Client: The target is a tetratricopeptide repeat protein from Aliarcobacter, with this sequence: MKKIFLTIMILNSLYGFATTQNGINLFEKGEYKKAIDIFKQLSLQNDGLSQAYLGLMYRHGLGVTQDFQKSLDYYKKSCDDGFAIGCEWYQRLKSE

The starting binder is: MTEEEKEELREWLKEALHPLVDIVLYANGGPPPIPDEEFDELFNSVPRDELIEIAVEIKEKANA

The two are predicted to dock like this:
């Protein structure tokens, strides 16, 4: 546990890599524009959890201009990239 | 703020929180999703004024 934490800190220091936890921490602090940047980087790496956050954020205009179609697109990507909640919310929201 | 505006904010918050709770629980190994009835009971158990304060804070930070 300590070794994994230290490894993450070193990687962030050396390369400034976006991690899913960095995006979630920013989201929880209400720093939505910064969280969007992190989640978009991770979405390019097929991170289903980050894509579900983007679906939520576009649906409700958190850090971005509200865009229901982008929300659906991100929930579908989340589903296709193996995050089952993305599938559930895609199915629910596509009929709205 | 009028009672109508408060109810709109409360409903907006409910619609935003349900998928967020599902996302967080699933990411931490929980069984998804929470049924609407179960989520509504949990949401309605929170005092209305507290829900309004949370919704206002979220919207203010989203616009900052």
């Amino acid at each position: 546990m300590k070794k994994i934490f230290l490894t993450i800190m070193i990687l962030n220091s050396l390369y400034g890599f976006a991690t899913t936890q960095n995006g979630i921490n920013l989201f929880e602090k209400g720093e939505y524009k910064k969280a969007i940047d992190i989640f978009k980087q991770l979405s390019l790496q097929n991170d289903g959890l980050s894509q579900a956050y983007l679906g939520l954020m576009y649906r409700h205009g958190l850090g971005v201009t509200q865009d229901f179609q982008k929300s659906l697109d991100y929930y579908k990507k989340s589903c296709d990239d193996g995050f089952a909640i993305g599938c559930e919310w895609y199915q629910r929201l596509k009929s709205e | 703020m009028t009672e109508e505006e408060k109810e709109e904010l409360r409903e907006w918050l409910k619609e935003a929180l349900h998928p967020l709770v599902d996302i967080v629980l699933y990411a931490n190994g929980g069984p998804p999703p929470i049924p609407d009835e179960e989520f509504d009971e949990l949401f309605n158990s929170v005092p209305r004024d507290e829900l309004i304060e949370i919704a206002v804070e979220i919207k203010e930070k989203a616009n900052a």

Consultant: Every structure and every gain, loss or neutral result here is a computational estimate, not a measurement.

Client: How does Ala16Asn + Asp36Ser fare? Binder Ala16 rests against target His60, and binder Asp36 forms a salt bridge with target Arg92.

Consultant: It is far inferior to the start by the score, and no reliable binding mode is predicted. The polar asparagine, the lost charge pair or both could be responsible.

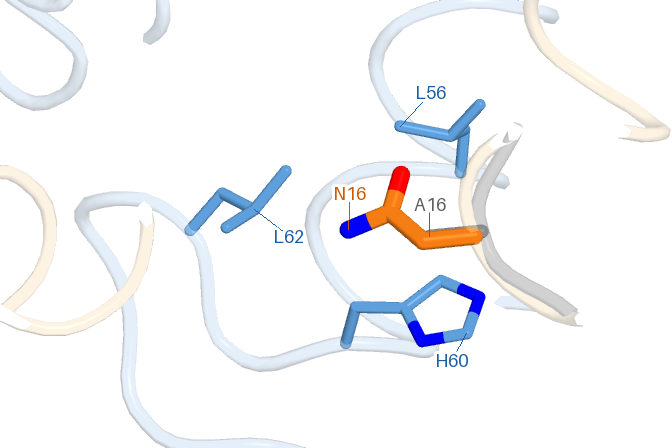
Ala16Asn is shown with the old side chain gray, the new one orange, and target Leu56, His60 and Leu62 blue. Each close-up shows one of several predicted models, with close polar atoms joined by dashes; the discussion ignores those that don't recur across predictions.

Client: What about Asp36Thr alone, at that same salt bridge?

Consultant: By the score, it is inferior to the start. Threonine only grazes target Arg92, which suggests that the binder's second helix benefits from a negative charge here.

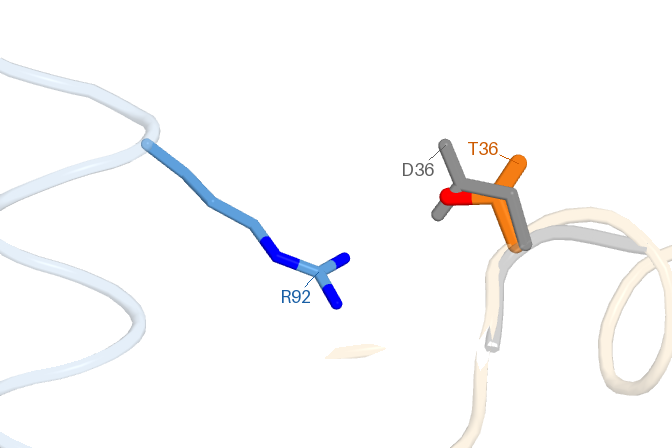
Asp36Thr is shown with target Arg92.

Client: And Leu20Phe? This leucine, in the binder's first helix, lies against target Phe27, Tyr53 and Leu56.

Consultant: That variant is inferior by the score. Phenylalanine meets the same residues, so contacts alone don't explain it. Its larger, flat ring may suit this hydrophobic patch less well.

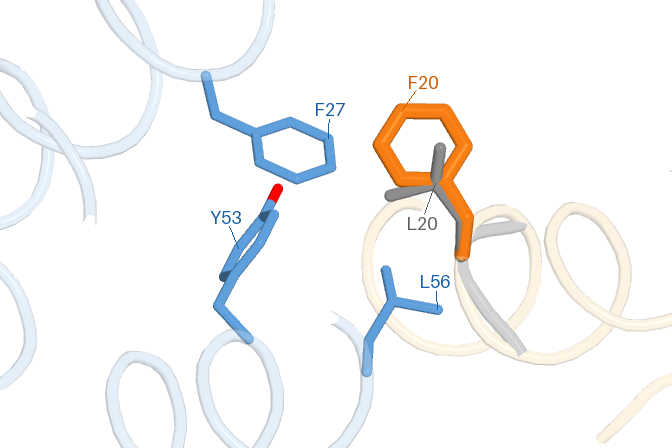
Leu20Phe appears beside target Phe27, Tyr53 and Leu56.

Client: What happens with His18Ser + Val24Phe? Binder His18 leans on target Trp89, while binder Val24 just brushes target Tyr53.

Consultant: The pair is far inferior by the score, and the binder cannot be placed with confidence. Serine may leave the tryptophan uncovered, or phenylalanine may crowd its surroundings; their effects aren't separated.

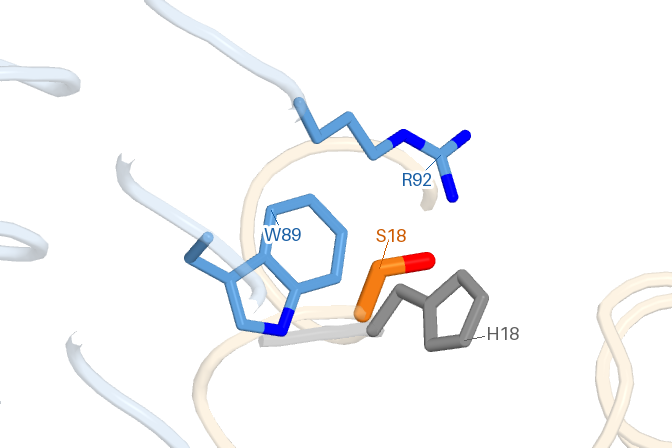
His18Ser is drawn with target Trp89 and Arg92.

Client: How about Ile23Val? The binder's isoleucine nestles among target Ala52, Tyr53 and Phe83.

Consultant: It is inferior by the score, by a wide margin, and gives no dependable complex. Valine is only one carbon smaller, so filling this hydrophobic site completely seems important.

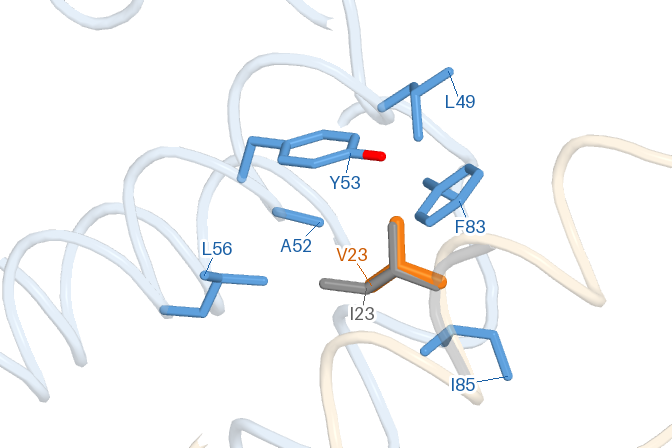
Ile23Val is shown among target residues including Ala52, Tyr53 and Phe83.

Client: And Ala16Leu, replacing the alanine against target His60?

Consultant: This is superior by the score and becomes the best design so far. Leucine contacts target His60 and Leu62, with a backbone hydrogen bond to His60, although binder Trp12 loses touch with Leu62. The larger nonpolar side chain probably covers this surface better.

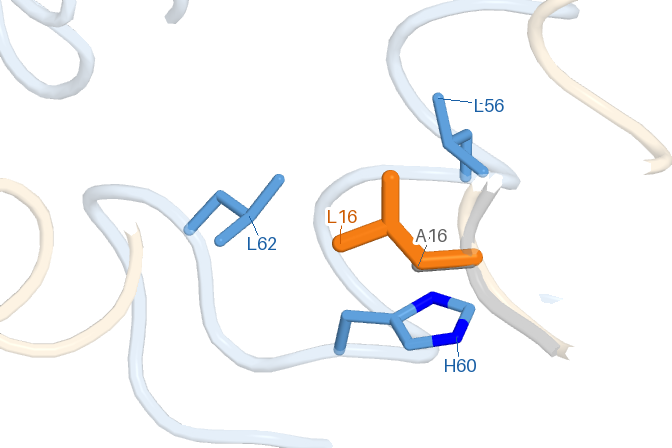
Ala16Leu appears with target Leu56, His60 and Leu62.

Client: With Leu16 kept, what does Ala64Lys do? The binder's terminal alanine hardly reaches target Lys33.

Consultant: The variant is about level by the score and isn't kept. Lysine also only skims Lys33, so this position probably contributes little. Nearby, binder Ala62 loses contact with target Tyr32 and gains a hydrogen bond between its backbone and that of target Gly63.

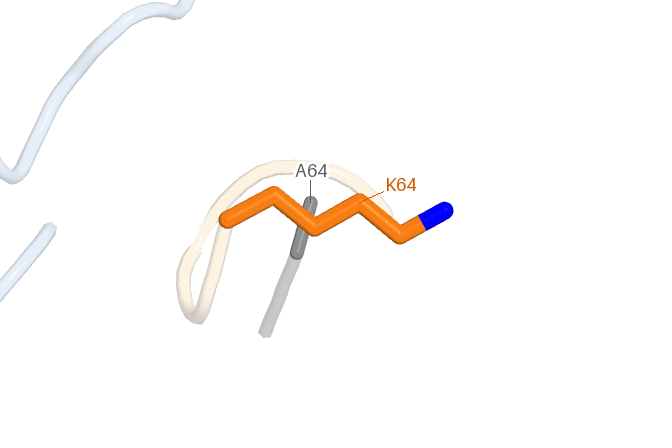
Ala64Lys is shown with no target residue close enough to draw.

Client: What about Pro19Tyr? This first-helix proline sits against target Leu56 and Trp89.

Consultant: By the score it is far inferior, and no credible bound arrangement emerges. A bulky tyrosine probably cannot fit where the compact proline ring does.

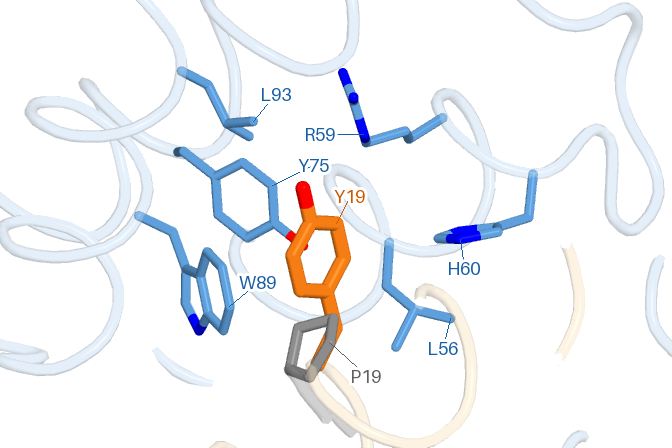
Pro19Tyr is drawn among target residues including Leu56, Tyr75 and Trp89.

Client: And Leu51Lys, in the binder's third helix, where leucine has no lasting contact with the target?

Consultant: It is superior by the score, making it the best design so far. Lysine makes no consistent contact either, so the interface offers no explanation. A charged residue may simply suit this part of the binder better.

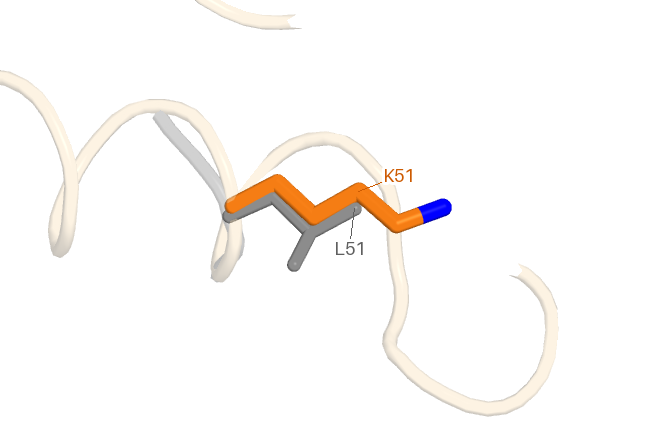
Leu51Lys appears with no target residue near enough to include.

Client: Building on Leu16 and Lys51, how does Leu20Glu do? Binder Leu20 now touches target Ile8 as well as Phe27, Tyr53 and Leu56.

Consultant: The result is far inferior by the score, with the binder's placement uncertain. Burying a negative charge among these largely nonpolar side chains is likely to be costly.

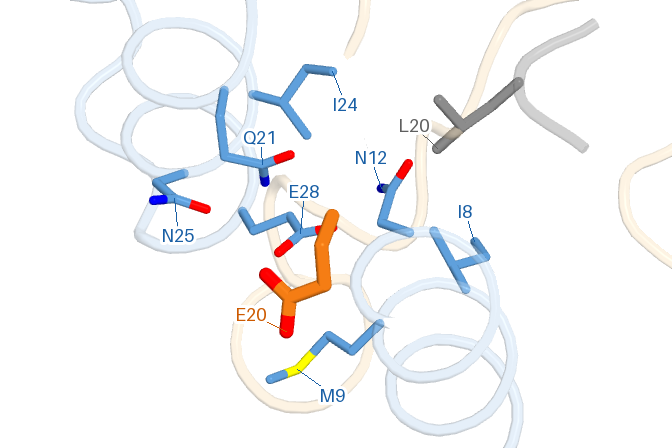
Leu20Glu is overlaid on the earlier design's pose, with target residues including Ile8, Met9 and Asn12.

Client: What of Val24Ile + Leu25Ser? In the best design so far, binder Val24 contacts target Ile8, and binder Leu25 contacts target Leu11.

Consultant: Together they are superior by the score, and both are carried forward. Ile24 lightly brushes target Tyr53, while Ser25 has no persistent partner. These sparser contacts don't explain the gain, and neither mutation can be credited alone.

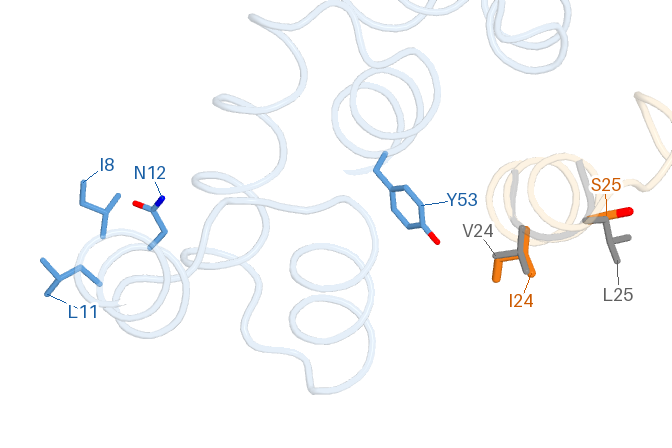
Val24Ile + Leu25Ser is shown with target Ile8, Leu11, Asn12 and Tyr53.

Client: On that design, what does Ala62Thr do? This third-helix alanine touches target Tyr32 and Leu62.

Consultant: It is inferior by the score. Threonine keeps the Leu62 contact but loses Tyr32, perhaps because its branched, polar side chain fits less neatly than a methyl group.

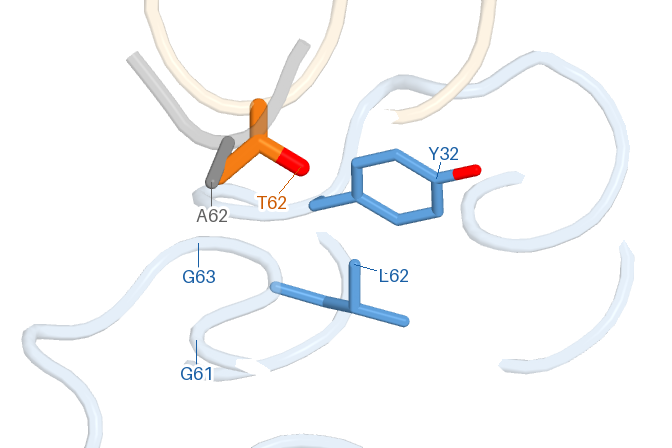
Ala62Thr appears beside target Tyr32, Gly61, Leu62 and Gly63.

Client: And Pro33Val, in the binder loop, where proline rests on target Glu88?

Consultant: By the score, that one is inferior too. Valine still touches Glu88, but binder Ala62 loses contact with target Tyr32. Proline's rigidity may help hold the loop and seat the binder.

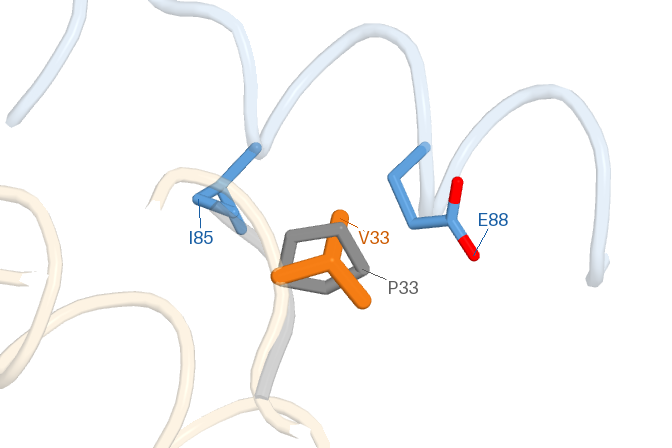
Pro33Val is drawn with target Ile85 and Glu88.

Client: How does Pro19Tyr fare on this newer background? The proline still lies against target Leu56 and Trp89.

Consultant: Once more it is far inferior by the score, without a trustworthy complex. Seeing this on both backgrounds supports the idea that the site has little spare room.

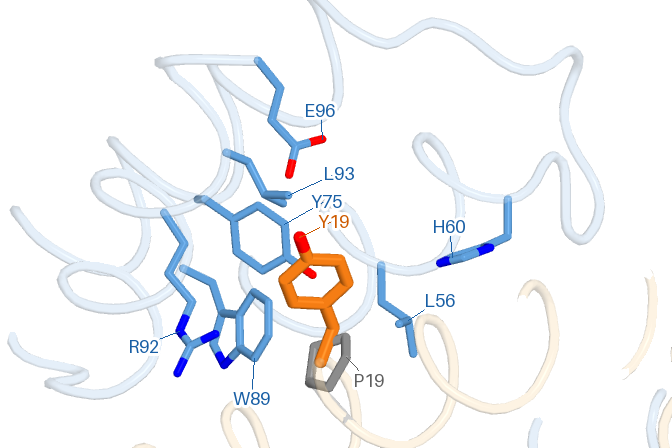
Pro19Tyr is overlaid on the earlier design's pose, with target residues including Leu56, His60 and Trp89.

Client: What about Tyr26Phe + Glu41Arg? Binder Tyr26 covers target Phe83, Ala84 and Ile85, while binder Glu41, in the second helix, has no regular target contact.

Consultant: This variant is far inferior by the score. Phenylalanine keeps the same partners and arginine finds no stable one, so contacts don't account for the drop. The missing hydroxyl, the charge reversal or both may matter.

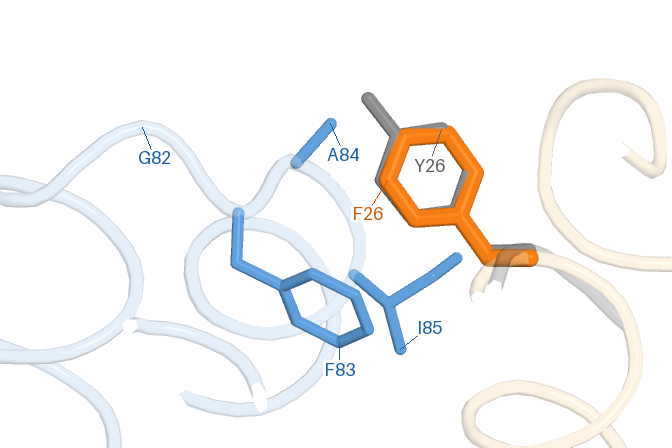
Tyr26Phe is shown with target Gly82, Phe83, Ala84 and Ile85.

Client: And Tyr26Asn alone, on that same patch?

Consultant: It proves far inferior by the score. Asparagine touches target Phe83 and Ile85 but not Ala84. Elsewhere, binder Leu17 and Ile24 gain contacts with target Ile4 and Asn12 respectively, and binder Asn28 hydrogen bonds to the backbone of target Phe17. These apparently don't compensate for a small polar amide on a nonpolar surface.

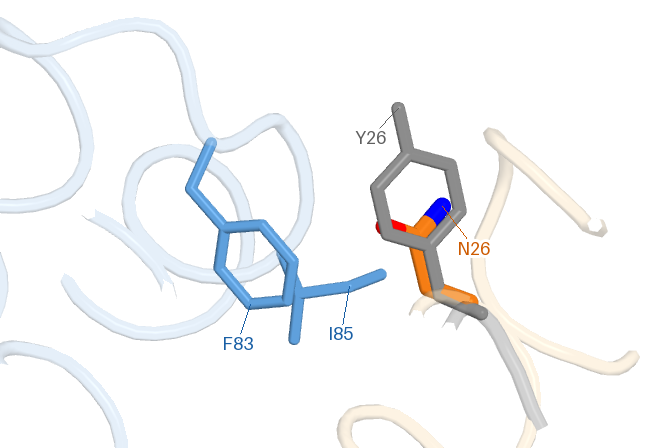
Tyr26Asn appears with target Phe83 and Ile85.

Client: What if Tyr26Ala replaces that ring instead?

Consultant: It is inferior by the score, though less severely than asparagine. Alanine reaches only target Phe83. Lost coverage seems costly, and a polar amide more so. Since alanine also lacks the hydroxyl, that loss alone probably doesn't explain the large drop with Tyr26Phe + Glu41Arg.

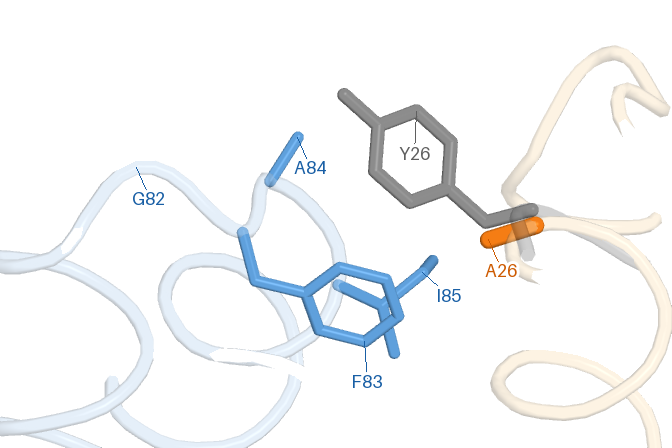
Tyr26Ala is drawn beside target Gly82, Phe83, Ala84 and Ile85.

Client: How about Asp22Glu? The binder's aspartate lies against target Ile85 and Trp89, and hydrogen bonds to that tryptophan.

Consultant: By the score, it is inferior. Glutamate keeps the hydrogen bond and the Ile85 contact, but no longer packs against Trp89 and comes close to target Glu88, where like charges probably repel. Binder Ala62 also exchanges its contact with target Tyr32 for a backbone hydrogen bond to target Gly63.

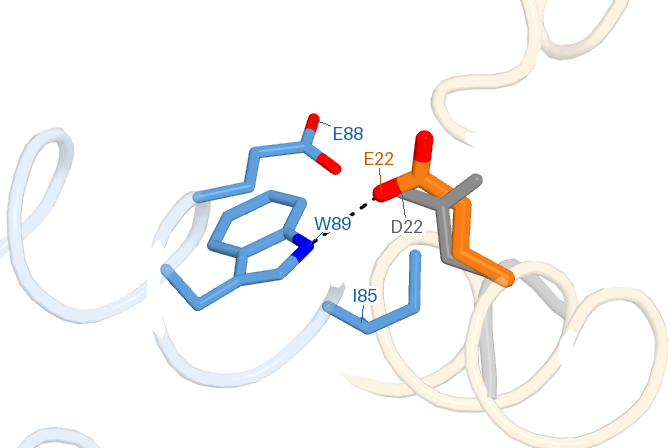
Asp22Glu is shown with target Ile85, Glu88 and Trp89.

Client: Which design is best overall?

Consultant: The one carrying Ala16Leu + Val24Ile + Leu25Ser + Leu51Lys. It is far superior to the start by the score, and its interface is predicted with confidence. Its sequence is: MTEEEKEELREWLKELLHPLVDIISYANGGPPPIPDEEFDELFNSVPRDEKIEIAVEIKEKANA

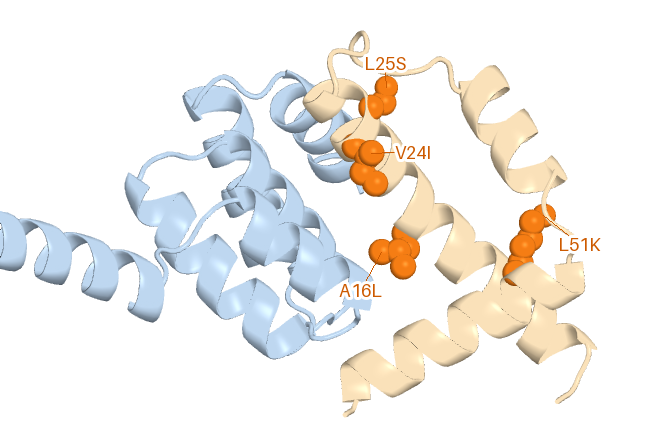
The final complex shows the target pale blue, the binder pale orange, and side chains that differ from the start as orange spheres.

Client: So what does this target want from a binder?

Consultant: The predictions favor a first helix with closely fitted, mostly nonpolar side chains. That means Leu16 against target Leu56 and His60, compact Pro19 against target Leu56 and Trp89, and Leu20 against target Phe27, Tyr53 and Leu56. Further along, Ile23 fills the site at target Ala52, Tyr53 and Phe83, and Tyr26 spans target Phe83 to Ile85.

Around that core, they favor a short acid, Asp22, hydrogen bonding to target Trp89, and Asp36 paired with target Arg92. They also prefer Pro33 in the binder loop and small Ala62 beside target Tyr32 and Leu62. Binder Lys51 and the Ile24 and Ser25 pair help for reasons the contacts leave open.

The predictions argue against bulk at binder positions 19 and 62, an acid or aromatic ring at 20, smaller side chains at 23 and 26, a longer acid at 22, and losing the charge at 36.